The binder covers a surface of the target made of an exposed strand edge, a neighbouring helix and the loops around them. The target is the RNA-binding PUA-like domain-containing protein annotated as rRNA small subunit methyltransferase F in Candidatus Pacearchaeota, and the binder is a 64-residue minibinder. Nothing here has been assayed: the structures and the effects on binding are all predictions.

Target: MTKLEILDKTKKKKIIENLDKNYGIENMHHLFIRSGNDKIRIYSGGLSWEELNLFGKNLRVELIGASLGKIEEDNLRINFDILNLPEIKSQINKNTVEISSTEILEWLKGKSLEINTEKITKNSLVIMKNNGDLLGVAKNRKTYIQNYVPKERRIKN

Starting binder: MSDIILFEFTVRDPGGNRLTLKFFYDPQGRPRVEIVSDDNDDDSEMFKLAKKIVVKLFDFLPKR

Folding the sequences together gives this model.
Amino acid sequence: MTKLEILDKTKKKKIIENLDKNYGIENMHHLFIRSGNDKIRIYSGGLSWEELNLFGKNLRVELIGASLGKIEEDNLRINFDILNLPEIKSQINKNTVEISSTEILEWLKGKSLEINTEKITKNSLVIMKNNGDLLGVAKNRKTYIQNYVPKERRIKN
Amino acid sequence: MSDIILFEFTVRDPGGNRLTLKFFYDPQGRPRVEIVSDDNDDDSEMFKLAKKIVVKLFDFLPKR
């Protein structure tokens, strides 16, 4: 059974500081929910914490919100799917890597790319983009970019 | 590309019945909602909560 915790202001602030450091995301008005030990979800559906508790008095909430990401080595790896939310996408301004249109297909198939990223810190998390489109999250291994596009989001052929 | 899931909600009642809401963009980029429930009673507490969540969330989801 997965434990859910609605994060208080202090815990939420720490996550936002990490998002700002790594991606430039400064403003998030969502409820933050930790699922298990390392997964973070967000909820902005207009129901208050009090309203959720009233409806859930006889009900057990097992999962709620959009997956924001997973905490790895004290950094939040932002999830592929949430990159398309306009309030997230519009704030991303750090650690992005532009790839060419010829690289998009291999990237979306799940391949790692051999790209020179000497100006980006080794083992940092980066967001791959092409012409304004956000194509996923990766880890910079200096001589190659390790692909974190989820298996279920990859294209074939 | 396949559907992109924006939001999930899963709840269980004391009898063990489960209800899941999924909000997603379909292949045409339109926001959609799917409700899957073990209980067919649409007056149940789970369905009442689901309906309230759908109303509050669907109007605020951005069109893709």

Substitutions are always in the binder, whose first strand pairs with the target's strand while its helix lies alongside.

We begin with Ser2Pro and Leu57Glu. Ser2, in a loop, grazes the target's Glu152 and Arg153; Leu57, in the helix, has no lasting contact. The resulting complex is likely tighter than the starting one, and this becomes the running best. The binder shifts, Pro2 makes no stable contact, and Glu57 lies against the target's Gly45, hydrogen bonding to Tyr43 and the Gly46 backbone. Anchoring this loop plausibly helps, though the substitutions are not tested apart.

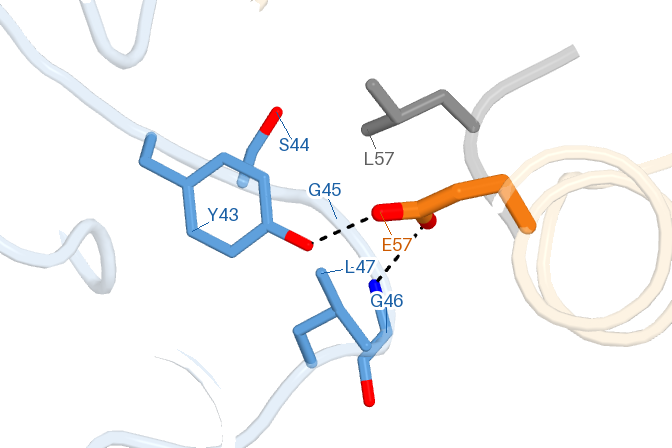
Leu57Glu beside target Tyr43, Gly45 and Gly46, with the old side chain gray, the new one orange and target residues blue. The close-ups each come from a single predicted structure, whose polar contacts are dashed; only those that persist from model to model count as bonds in the text.

Next come Thr10Phe and Arg12Trp, in the first strand. Thr10 pairs through its backbone with the target's Glu62 and Leu63; Arg12 pairs with Arg60 and forms a salt bridge to Glu62. With these, the binder is predicted to hold the target far less firmly. It cannot be placed reliably, so there are no new contacts to inspect. Losing the salt bridge may contribute.

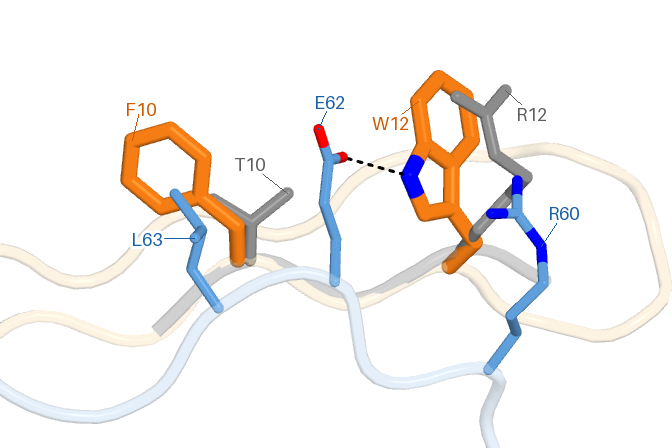
Thr10Phe and Arg12Trp with target Arg60, Glu62 and Leu63.

Phe9Gly comes with Arg12Met. Phe9, also in the first strand, nestles among the target's Tyr43, Leu47, Leu52 and Ile64, while Arg12 bridges to Glu62. By the model's reckoning, this is a much weaker binder than the running best. No convincing complex forms. Glycine would leave a hydrophobic pocket empty, and methionine cannot replace the charge.

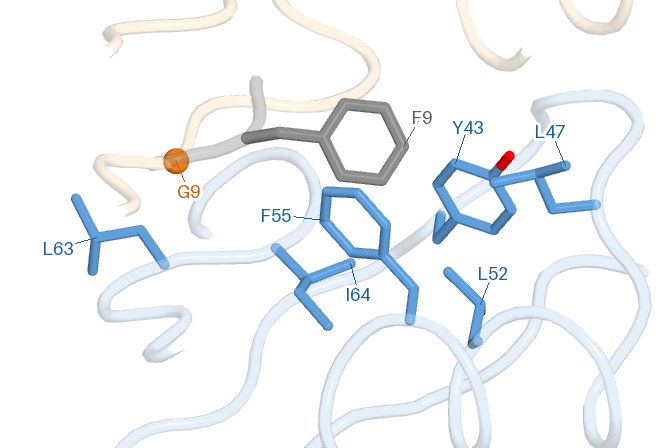
Phe9Gly with target Tyr43, Leu47, Leu52 and Ile64.

Phe9Lys and Arg12Tyr alter the same pocket residue and salt bridge. Judged against the running best, they greatly diminish predicted binding. The binder's position is again uncertain. Burying lysine's charge should be costly, but the simultaneous loss of Arg12 prevents us from apportioning blame.

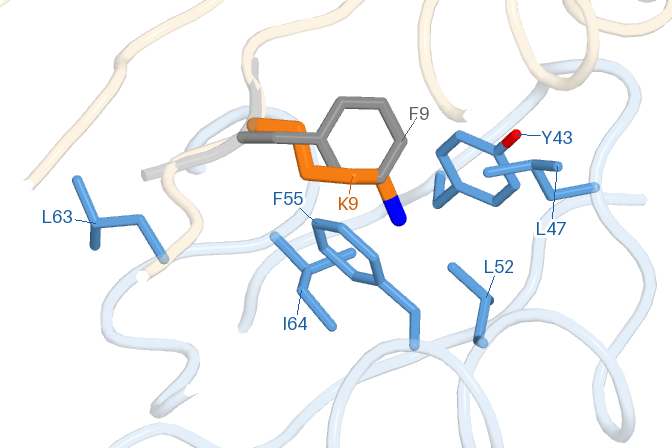
Phe9Lys, laid onto the earlier design's pose, with target Tyr43, Leu47, Leu52 and Ile64.

The next step is Val11Tyr with Phe60Met. Val11, in the paired strand, touches the target's Val61; Phe60, in the helix, covers Gly45 and Gly46. This variant is expected to bind less tightly than the running best. Tyr11 reaches the target's Leu59 as well as Val61, but Met60 keeps only Gly46. Glycines expose flat backbone, which a ring probably covers better than a flexible chain.

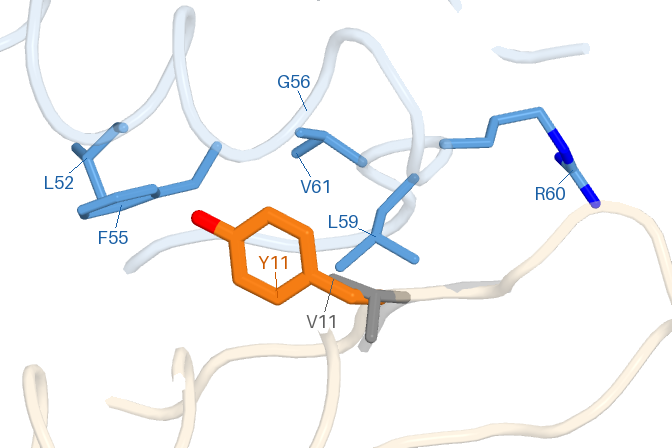
Val11Tyr with target Leu59, Arg60 and Val61.

Ile5Gln and Phe9Tyr both lie in the first strand, where Ile5 brushes the target's Leu85 and Phe9 fills the pocket. In the prediction, this looks like a worse binder than the running best. Gln5 remains peripheral, while Tyr9 keeps the packing and adds a hydrogen bond to the target's Tyr43. The contacts do not explain the loss; perhaps burying a hydroxyl costs more than the bond repays.

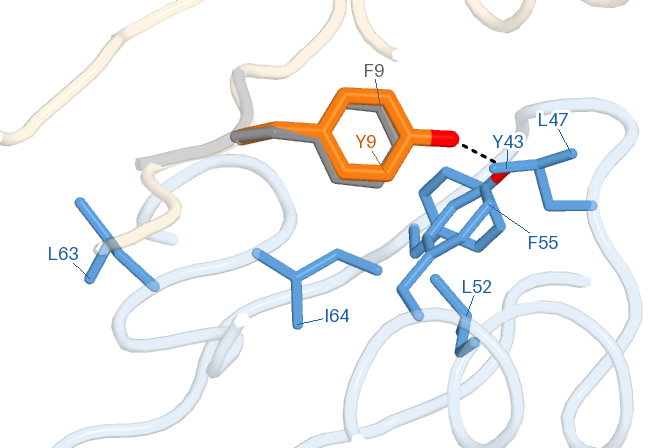
Phe9Tyr with target Tyr43, Leu47, Leu52 and Ile64.

Now take Thr10Leu and Leu49Ile. Thr10 lies against the target's Glu62 and Leu63, and Leu49, in the helix, against Phe55 and Leu59. The complex is likely about as tight as with the running best, which we keep. Both new residues preserve those contacts. Strand pairing uses the backbone, which may explain the latitude at position 10.

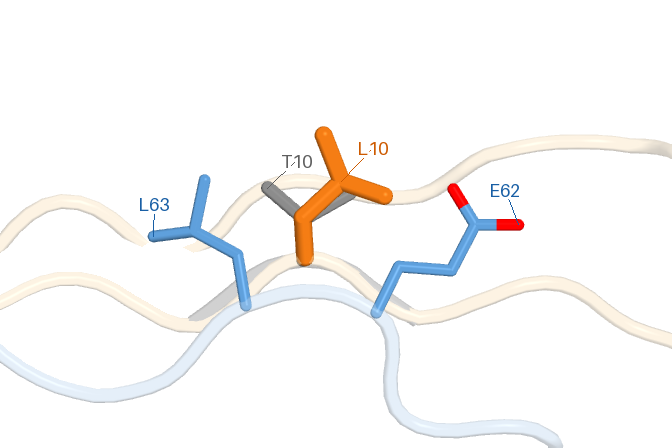
Thr10Leu with target Glu62 and Leu63.

Phe7Leu is paired with Phe60Asp. Phe7, in the first strand, spreads over the target's Tyr43, Ser44, Gly45 and Gly65, and Phe60 over Gly45 and Gly46. With these substitutions, the modelled binder holds the target less firmly. Leu7 retains only Tyr43 and Gly65, and Asp60 loses touch with the target. Uncovering the glycine loop is the likely cost.

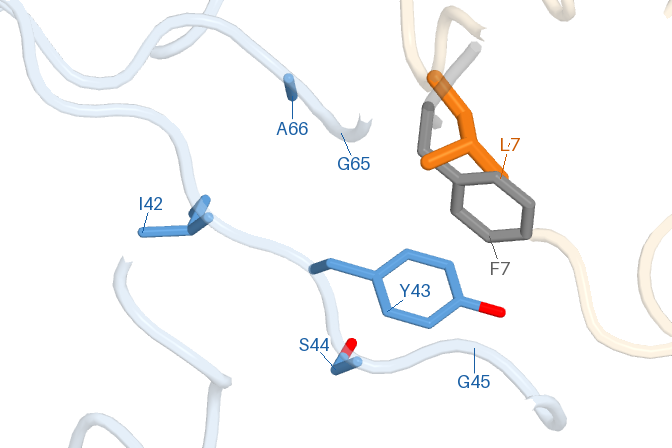
Phe7Leu with target Tyr43, Ser44, Gly45 and Gly65.

Val11Ile and Phe60Tyr change the residues resting on the target's Val61 and glycine loop, respectively. The model rates this variant about as good a binder as the running best, which stays. Ile11 only skims the target's Leu59 and Arg60, while Tyr60 still covers both glycines, consistent with a preference for a ring there.

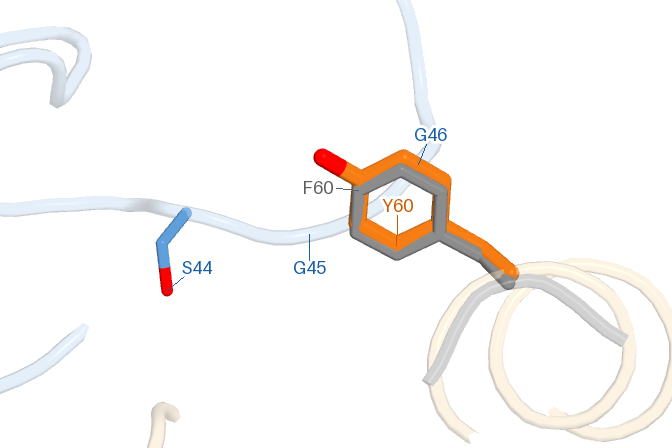
Phe60Tyr with target Ser44, Gly45 and Gly46.

Then come Arg18Asn and Glu57Trp. Arg18, from the second strand, forms a salt bridge with the target's Glu62; Glu57 hydrogen bonds to Tyr43 and Gly46. Against the running best, the pair sharply reduces computed binding. No dependable arrangement emerges. Asparagine lacks arginine's charge and reach, and tryptophan cannot accept hydrogen bonds as a carboxylate does, so either could be responsible.

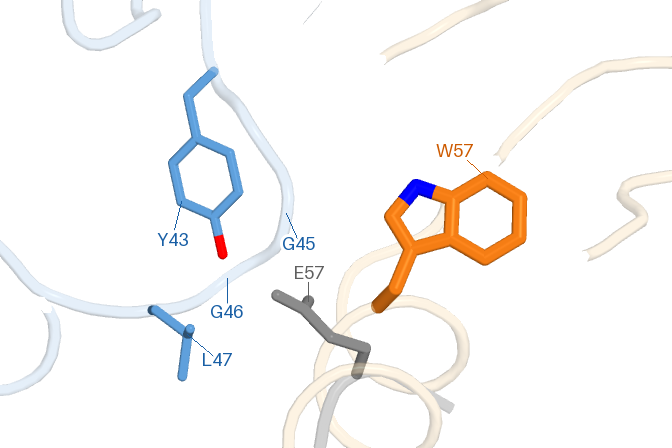
Glu57Trp with target Tyr43, Gly45, Gly46 and Leu47.

Val11Ile returns with Glu57Gln, altering the contact with the target's Val61 and the hydrogen bonds to Tyr43 and Gly46. This variant is predicted to bind far less tightly than the running best. Its placement is unresolved. Since Ile11 was tolerated alongside Tyr60, suspicion falls on Gln57, whose neutral amide is a weaker acceptor. That hardly explains so large a loss, however, as the starting design docks with leucine here.

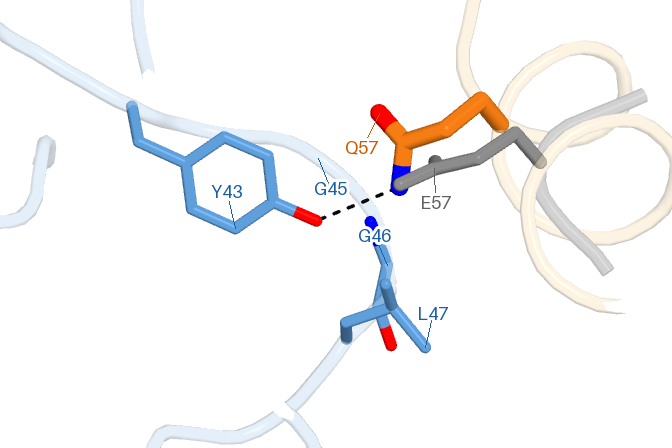
Glu57Gln with target Tyr43, Gly45, Gly46 and Leu47.

Phe7Val and Asp13Glu are both in the first strand. Phe7 lies across the target's Tyr43 and adjoining loop, whereas Asp13 just brushes Leu59. Computationally, this looks like a much worse binder than the running best. It finds no well-defined position. Valine is probably too short to cover that surface, although Glu13 may contribute.

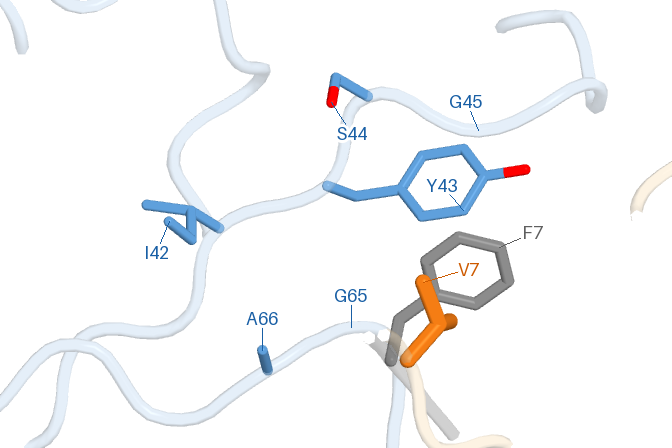
Phe7Val with target Tyr43, Ser44, Gly45 and Gly65.

Phe7Ser and Phe9Val replace both rings that meet the target's Tyr43, one over the loop and one in the pocket. The complex is likely far looser than with the running best. The model cannot settle on a binding mode, presumably because such small side chains give up too much hydrophobic packing.

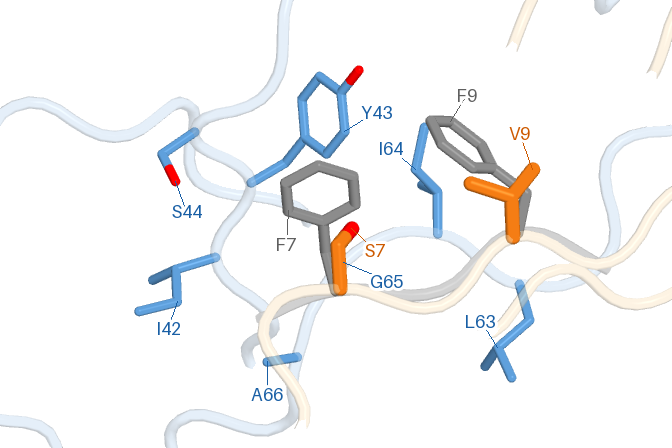
Phe7Ser and Phe9Val with target Tyr43, Ser44, Ile64 and Gly65.

Next are Glu8Tyr and Arg18Gln. Glu8, in the paired strand, forms a salt bridge with the target's Arg41, touches Leu63 and bonds through its backbone to Gly65; Arg18 bridges to Glu62. With these, the binder's predicted hold is much weaker. No trustworthy structure results. Both replacements remove a charge that complements the target, which may account for the loss.

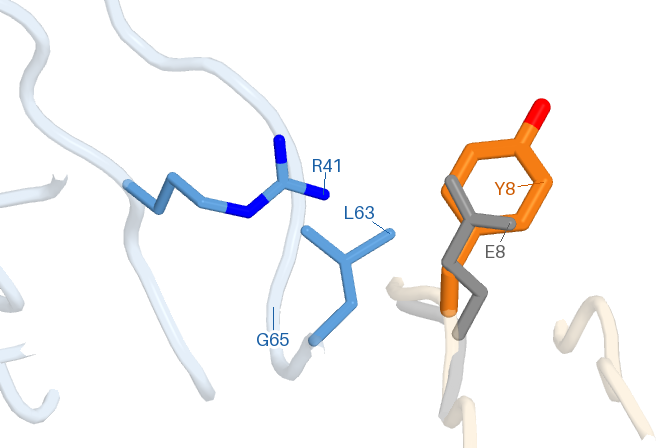
Glu8Tyr with target Arg41, Leu63 and Gly65.

Ile5Gln reappears with Leu49Phe. Ile5 is barely in reach of the target's Leu85, and Leu49 rests on Phe55 and Leu59. By the model's reckoning, this is a stronger binder, and it becomes the running best. Phe49 keeps those partners and adds the target's Gly56, while the binder's Met46 and Lys52 now meet Leu59 and Phe55. With Gln5 still marginal, fuller coverage of the target's helix is the likelier cause. Gln5's presence here also points to Tyr9 as the earlier liability.

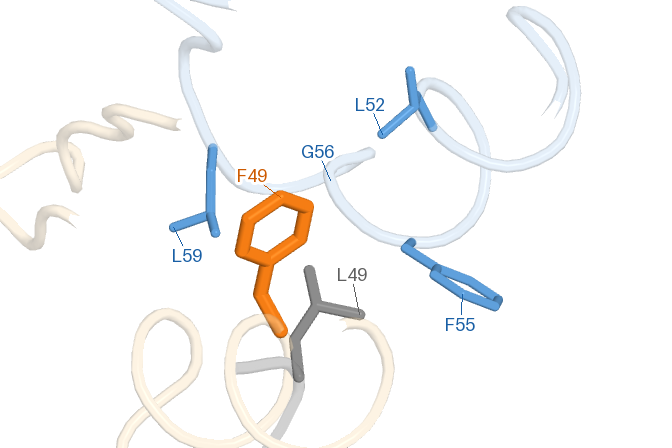
Leu49Phe with target Phe55, Gly56 and Leu59.

On that design come Thr10Gln and Tyr25Arg. Thr10 pairs with and leans on the target's Glu62 and Leu63; Tyr25, in the second strand, has no persistent contact. Judged against the running best, the pair improves predicted binding and is kept. Gln10 preserves the backbone bonds but packs only against Leu63, and Arg25 grazes the target's Pro86. These contacts offer no clear reason for the gain.

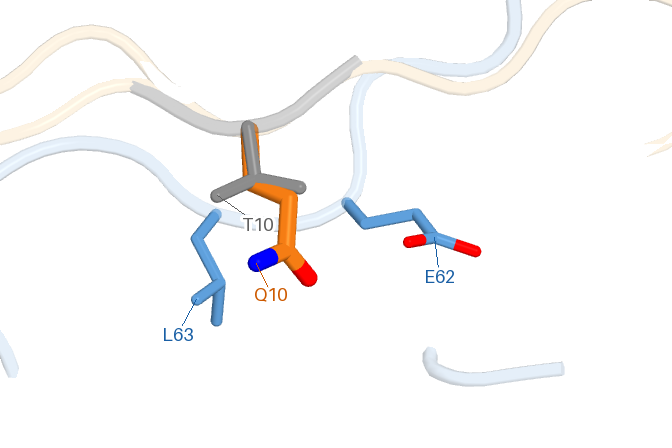
Thr10Gln with target Glu62 and Leu63.

This is the best design overall, carrying Ser2Pro, Ile5Gln, Thr10Gln, Tyr25Arg, Leu49Phe and Leu57Glu. It is predicted to bind far better than the start, through a confidently modelled interface.

Final binder: MPDIQLFEFQVRDPGGNRLTLKFFRDPQGRPRVEIVSDDNDDDSEMFKFAKKIVVKEFDFLPKR

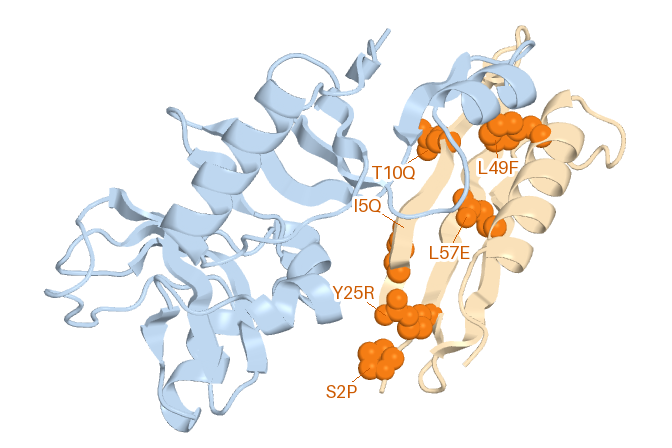
The final complex, with the target pale blue, the binder pale orange and side chains that differ from the start as orange spheres.

The predictions favor a binder strand paired with the target's Arg60 to Gly65 edge, with phenylalanine at binder position 7 over Tyr43 and the glycine loop, and another at 9 in the hydrophobic pocket. Around these, they favor Glu8 opposite the target's Arg41, and Arg12 and Arg18 opposite its Glu62. Position 10 accepts threonine, leucine or glutamine, and 11 suits valine or isoleucine. From the binder's helix, they favor phenylalanine at 49 against the target's Phe55 and Leu59, glutamate at 57 for Tyr43 and the Gly46 backbone, and phenylalanine or tyrosine at 60 over the glycines. With the caveat that substitutions always came in pairs, they argue against shrinking these rings, putting polar groups at 9, or neutralising the binder's charges at 8, 12, 18 and 57.